# Reading a nanobody interface, mutation by mutation

The surface this nanobody covers is mostly helical, with charged side chains surrounding a pair of alanines. It belongs to a DUF4878 domain-containing protein from Carbonactinospora thermoautotrophica. All structures and binding outcomes here are computer predictions, not measurements.

Target sequence: MFRGGRQAVTLAVCGLAVAACGGAPGEAKGEKGVRDAVTAFARALVDDDPKAACDQLTDNAKRNAMATFHADTCEKAMERLAASLHDSTRKQAEDVPIAQVKIDGGNASVVFATKFIGEQDFDLKRVDGRWLLDDID

Starting nanobody: DVQLVESGGGLVQPGGSLRLSCAASESYLSGRATAWYRQGPGEQRELVAVITSSGWTRYADSVKGRFTISRDNAKNMVYLLMSNLRPEDTAVYYCNRISRGPWGQGTQVTVSS

Co-folded model of the target and the binder:
């Protein structure tokens, strides 16, 4: 019997909300990947899952967050960010108010219809086959 | 089903102190940022204090310097030490993780002479 493993079966279960099935959030190349990266980050904050939030950040964004929140790890910074969210922002994270996505090669920007996490937009970069948030200042 | 149990409330005079306790079944608070909220008569529930799993804290301006949030991770307990209580601190106090879930019944704090 072929050990077949992951390739044949995992693709068949993509209808389930499992990150491994569709890959990590942000793997799709176009606007879907950009939206998925932003949405996954927002969900991680609401769910108080700092590891998942950090997985959606570039190294640059991690360093900036650590400086902003005076934290010695990204995970501590993300926990502090999540602890700082107002109720209105938490409700927005259920349906992030993305108005526009612009993609230029390996760079993208997302403009929000109303401020999200205090910002009118996020910048993203494509790193190793994934869209990651690069500026959430 | 998860149950949150707030305790330690009561009737105190202005200037008094109380220590509230927050417990939950099924390790609901374990490893999670947890906050105390309060709801006064006719008011919306408002954040009072938050403590992260690593111990970082933030307070509402109205309670800074008077209230202290703390946690005991080994016991999965979160506390709110309230000092120098004022009549405007009168409210039902609730705890929950910041990711929210079901609410407990809260514990009543009444500050009155």
């Amino acid at each position: 019997m072929f050990r077949g493993g992951r390739q044949a079966v995992t693709l068949a279960v993509c209808g389930l909300a499992v990150a491994a099935c569709g890959g990590a959030p942000g793997e799709a190349k176009g606007e879907k990947g950009v939206r998925d990266a932003v949405t996954a980050f927002a969900r991680a904050l609401v769910d108080d899952d700092p590891k998942a939030a950090c997985d959606q950040l570039t190294d640059n964004a991690k360093r900036n967050a650590m400086a902003t929140f005076h934290a010695d790890t990204c995970e501590k910074a993300m926990e502090r960010l999540a602890a700082s969210l107002h109720d209105s922002t938490r409700k927005q994270a259920e349906d992030v108010p993305i108005a526009q996505v612009k993609i230029d090669g390996g760079n993208a920007s997302v403009v929000f219809a109303t401020k999200f996490i205090g910002e009118q937009d996020f910048d993203l970069k494509r790193v190793d086959g994934r869209w990651l948030l690069d500026d959430i200042d | 089903d998860v149950q949150l149990v707030e305790s330690g409330g009561g009737l105190v005079q202005p200037g008094g102190s109380l220590r509230l306790s927050c417990a939950a079944s099924e390790s609901y608070l374990s490893g999670r940022a947890t906050a105390w909220y309060r709801q006064g008569p006719g008011e919306q529930r408002e954040l009072v204090a938050v403590i992260t799993s690593s111990g970082w804290t933030r307070y509402a301006d109205s309670v800074k310097g008077r209230f202290t949030i703390s946690r005991d991770n080994a016991k999965n307990m979160v506390y709110l030490l309230m000092s120098n209580l004022r009549p405007e601190d009168t409210a039902v106090y609730y705890c929950n993780r910041i990711s929210r879930g079901p609410w407990g019944q809260g514990t009543q704090v009444t500050v009155s002479s």

Numbering runs sequentially along each chain, without an antibody scheme. The target presents D47 and D48 beside a helical stretch from K76 to R90. Each trial modifies the working design, meaning the best so far, and is compared with it.

## 1. V50A, S54A and W56S

Does this variant hold onto the target as well as before? No, it is predicted to hold on far less well, with no reliable pose.

In the binder's CDR2, V50 rests on target A83, W56 covers R80 and A83, and S54 grazes E79. Shrinking V50 and W56 probably uncovers the helix, though no single mutation can be blamed.

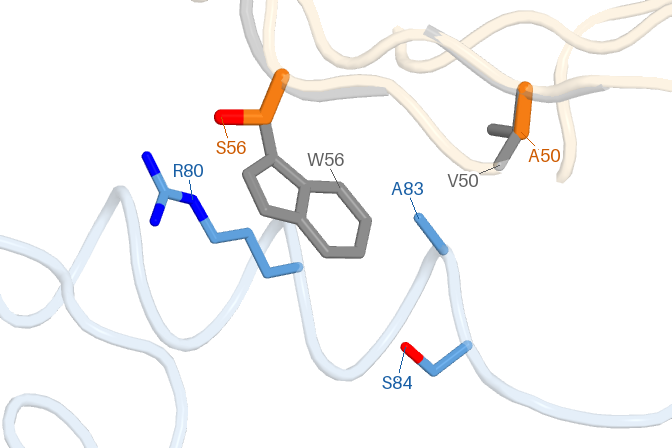
W56S and V50A, laid onto the earlier pose near R80, A83 and S84, with old side chains gray, new ones orange and target residues blue. In every panel, a dashed line is a polar contact in that particular model; the discussion ignores those that don't recur across predictions.

## 2. I98V

How does binding shift, if at all, with I98V? The prediction shifts sharply downward.

Binder I98, in CDR3, packs against target D48, A82 and A83, and its backbone hydrogen-bonds to R90. Valine is one carbon shorter and may fail to fill that space, but the variant has no dependable pose to inspect.

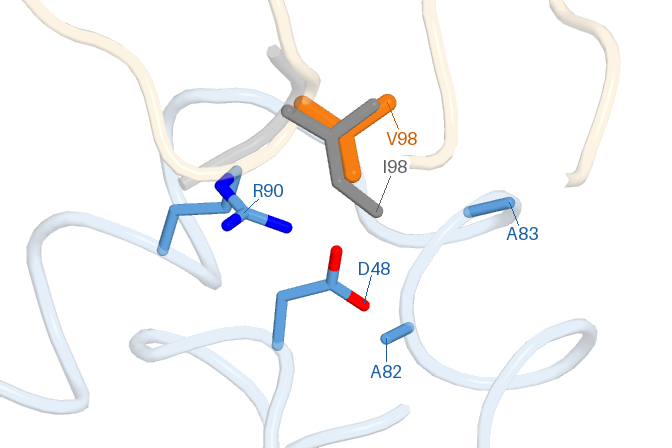
I98V with target D48, A82, A83 and R90.

## 3. A33S, W56Y and R58N

Do these mutations weaken binding? Yes, predicted binding drops steeply, and the pose becomes uncertain.

Binder A33, in CDR1, makes a backbone hydrogen bond to target D48. Beside W56, binder R58 lies against target S84 and hydrogen-bonds to the backbone of A83. A smaller ring at 56 and a shorter side chain at 58 may lose their reach, but the three effects cannot be separated.

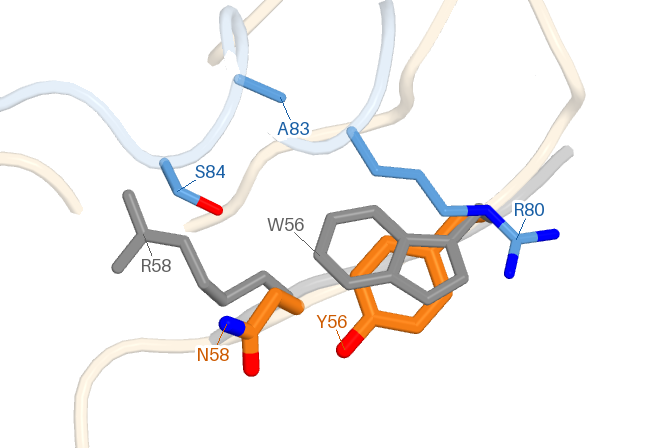
R58N and W56Y, laid onto the earlier pose near target R80, A83 and S84.

## 4. I98L

Is I98L a neutral change? No, it is predicted to be detrimental, and no trustworthy pose emerges.

Leucine matches isoleucine in size but branches farther from the backbone. Together with the valine result, this suggests that the site by target A82 and A83 needs both isoleucine's length and its shape.

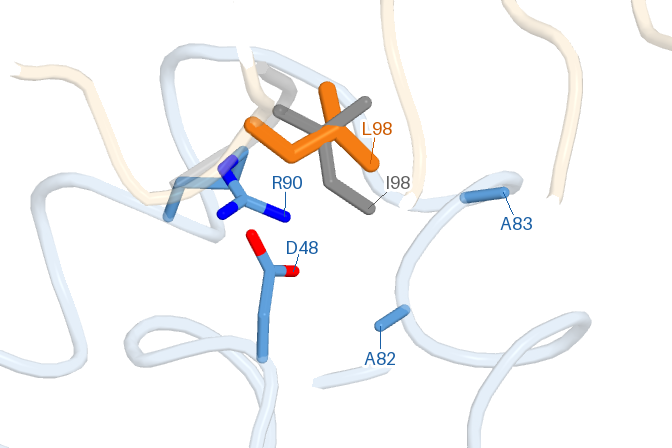
I98L with target D48, A82, A83 and R90.

## 5. R100S

Suppose a colleague expects R100S to bind more poorly: do the predictions agree? Yes, it fares worse, without a settled pose.

Binder R100, in CDR3, forms a salt bridge with target D87. Serine is short and uncharged, so losing that bridge plausibly matters in this design.

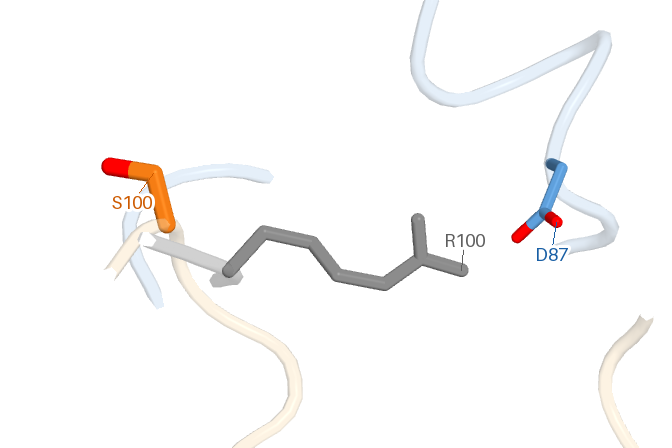
R100S with target D87.

## 6. A33H

How does A33H affect the favorability of binding? Computed favorability falls a long way, and the binder cannot be placed reliably.

Binder A33 bonds to target D48 through its backbone, which histidine could also do. The likelier problem is fitting a bulky, polar ring so close to the target helix.

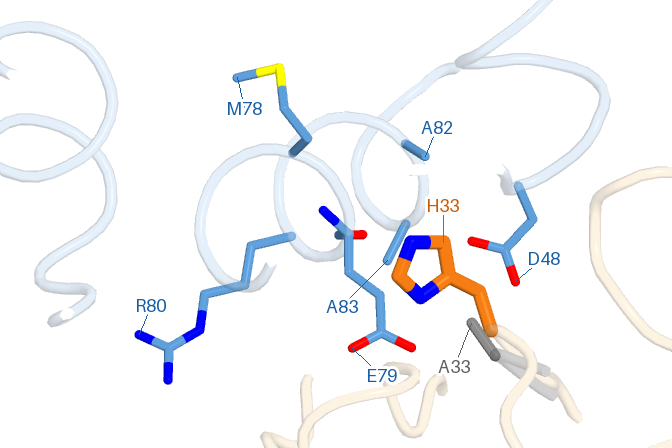
A33H, laid onto the earlier pose among target D48, M78, E79, R80, A82 and A83.

## 7. A33V

Does the A33V variant hold on as well as before? Yes, and it is predicted to hold on far better.

Binder V33 keeps the backbone hydrogen bond to target D48 and adds packing against D48, E79 and A83. Its two methyl groups appear to fill a gap that alanine leaves open and histidine overfills. This variant becomes the working design.

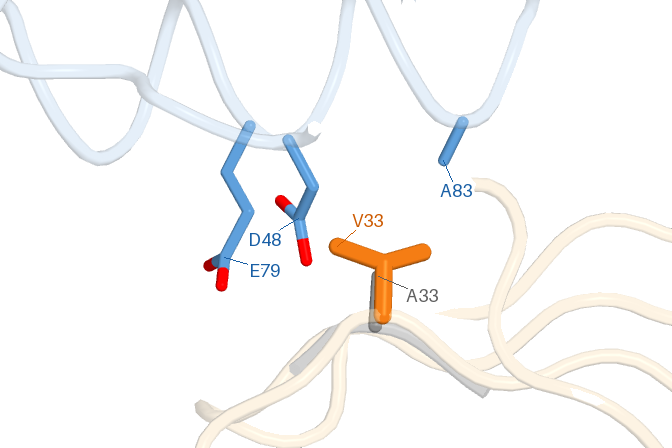
A33V with target D48, E79 and A83.

## 8. G31D

Which way, if any, does G31D move binding? The prediction hardly moves.

Binder G31, in CDR1, only brushes target D48 and E79, and aspartate brushes just E79. The position seems too peripheral for the added charge to matter. The working design keeps glycine.

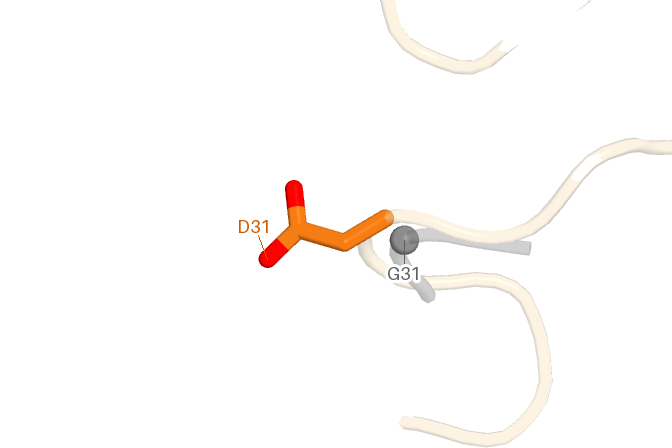
G31D, with no target residue close enough to be drawn.

## 9. R32K, S54D and S99T

Do these mutations weaken binding? No, they are predicted to strengthen it, and all three enter the working design.

Where binder S54 only grazes target E79, D54 forms a salt bridge with R80, though it also sits near E79's like charge. Binder T99 packs on target D47 and D48, where serine meets only D47, while I98 loses its D48 contact. Binder R32 skims D47 and D48, and K32 skims only D48. The salt bridge is an appealing explanation, but this trial cannot isolate it.

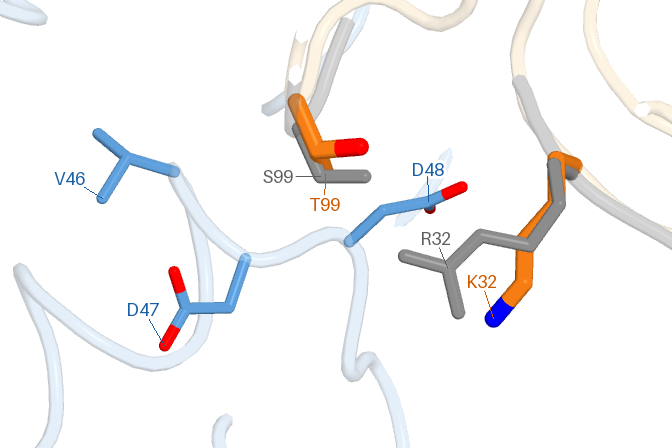
S99T and R32K with target V46, D47 and D48.

## 10. W56V, I98H and T99D

Is this combination neutral for binding? No, it is predicted to be very harmful, leaving no credible pose.

Valine offers much less surface than binder W56 spreads over target R80 and A83. Histidine puts a polar ring where I98 packs on A82 and R90, and D99 brings negative charge toward target D47 and D48. Any of these could contribute.

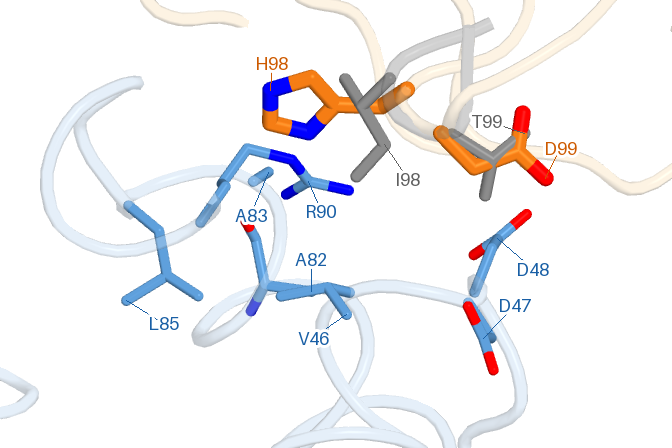
I98H and T99D with target V46, D47, D48, A82, A83, L85 and R90.

## 11. T99S

Would a colleague be justified in expecting poorer binding from T99S? No, it is predicted to bind more strongly, and serine returns to the working design.

Binder S99 touches target D47 but gives up threonine's contact with D48, so more contact is not always better. Threonine's methyl may crowd neighboring I98. The reversal also implies that the gain in trial 9 comes from R32K, S54D or both.

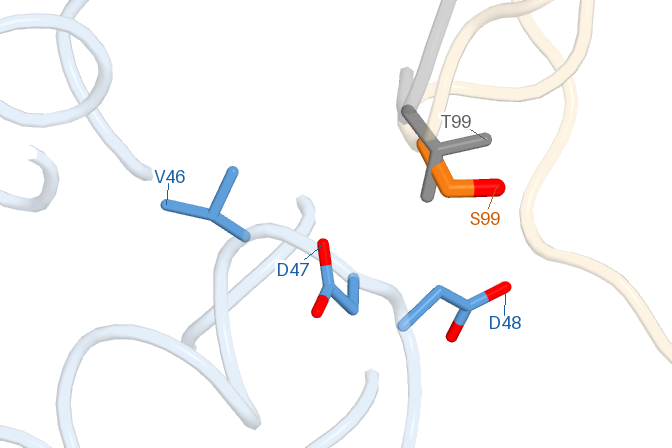
T99S with target V46, D47 and D48.

## 12. K32A, D54E and R100T

What do these mutations do to the favorability of binding? It plunges in the prediction, and no convincing pose remains.

Binder K32 and R100 are marginal here, the first grazing target D48 and the second D87 and R90. Binder D54 packs on K76 and bridges to R80. Longer glutamate might misplace that charge beside E79, while the other mutations remove positive charge near target aspartates. Their shares are unknown.

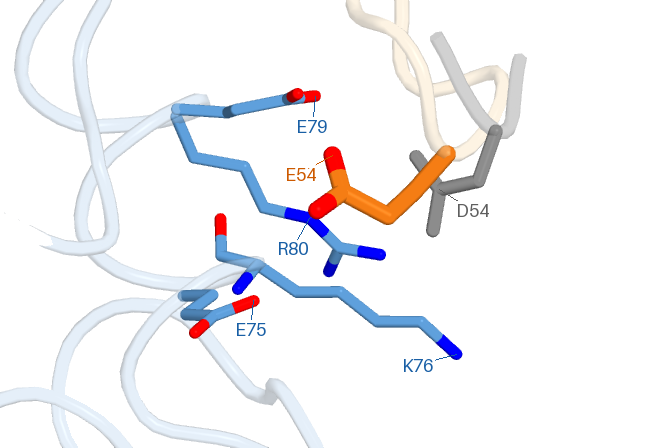
D54E, laid onto the earlier pose near target E75, K76, E79 and R80.

## 13. G31D

With K32 and D54 in place, does the G31D variant hold on as well? Yes, about as well, according to the prediction.

Either residue at binder position 31 just skirts target E79, again suggesting little role for this side chain. Glycine stays.

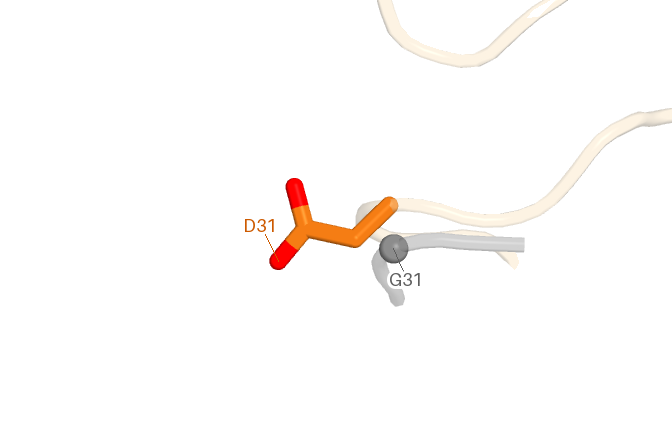
G31D, with no target residue near enough to appear.

## 14. G31P

Does binding shift with G31P? Yes, it is predicted to shift downward.

Proline trades a faint touch on target E79 for one on D48, and binder K32 gains a backbone hydrogen bond to D48 and packing on P50. However, binder V33 stops packing on D48, I98 loses its backbone bond to R90, and S99 leaves D47. Proline's rigid backbone probably reshapes CDR1 and unsettles these contacts.

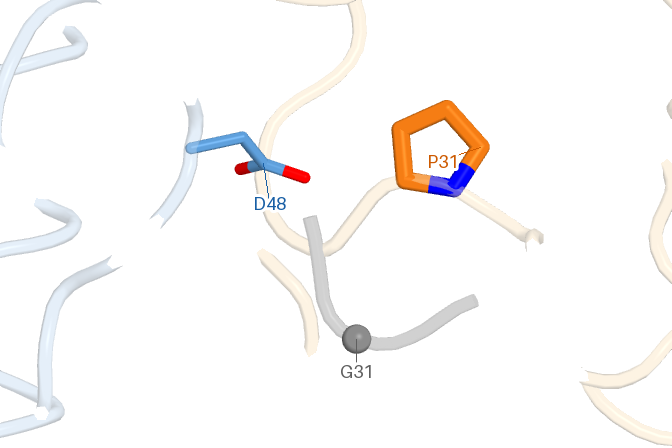
G31P near target D48, with the old binder laid onto the new pose.

## 15. R100L

Does R100L weaken binding? No, predicted binding is essentially unaffected, and arginine is retained.

Binder R100 now only skims target D87 and R90, and leucine makes no lasting contact. The starting salt bridge is already gone, which may explain why this replacement is tolerated when R100S is costly in the starting design.

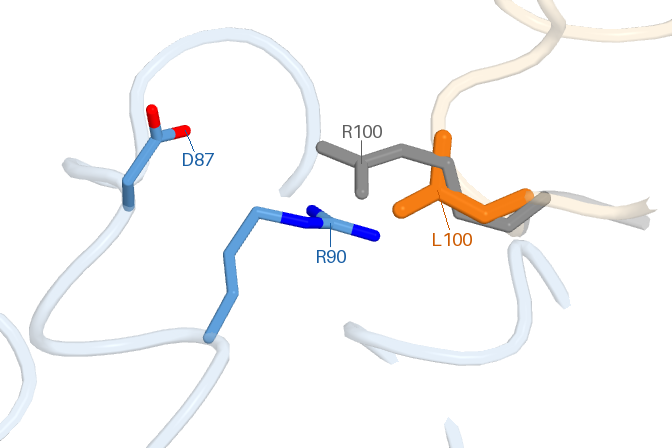
R100L with target D87 and R90.

## What this target wants

The best design comes from trial 11 and carries R32K, A33V and S54D. It is predicted to bind far better than the start, with a confidently modelled interface.

Final nanobody: DVQLVESGGGLVQPGGSLRLSCAASESYLSGKVTAWYRQGPGEQRELVAVITSDGWTRYADSVKGRFTISRDNAKNMVYLLMSNLRPEDTAVYYCNRISRGPWGQGTQVTVSS

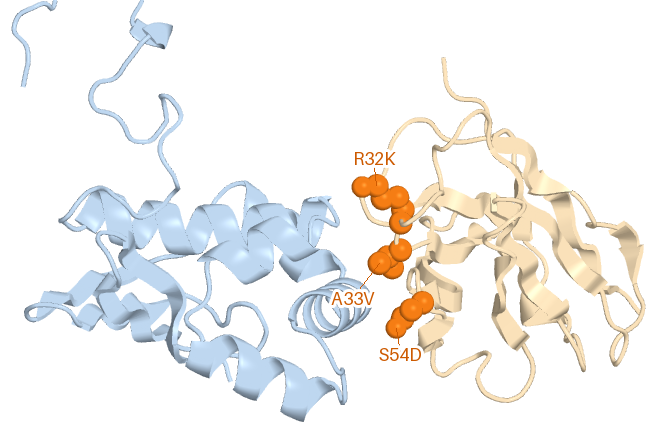
The final complex, with the target pale blue, the binder pale orange and side chains that differ from the start as orange spheres.

The predictions favor close-fitting nonpolar side chains around target A82 and A83. The clearest cases are valine at binder position 33 and isoleucine at 98, whose backbones also bond to target D48 and R90, respectively. Binder V50, W56 and R58 cover the helix from R80 to S84, although they are changed only in combinations.

Around that core, the favored design has binder T52 and S53 against target E79, aspartate at 54 pairing with R80, and a small serine at 99 beside D47. Binder position 31 tolerates aspartate, and 100 tolerates leucine once its salt bridge is gone. The predictions argue against histidine at 33, valine or leucine at 98, threonine at 99, proline at 31 and, less certainly, smaller side chains at 56.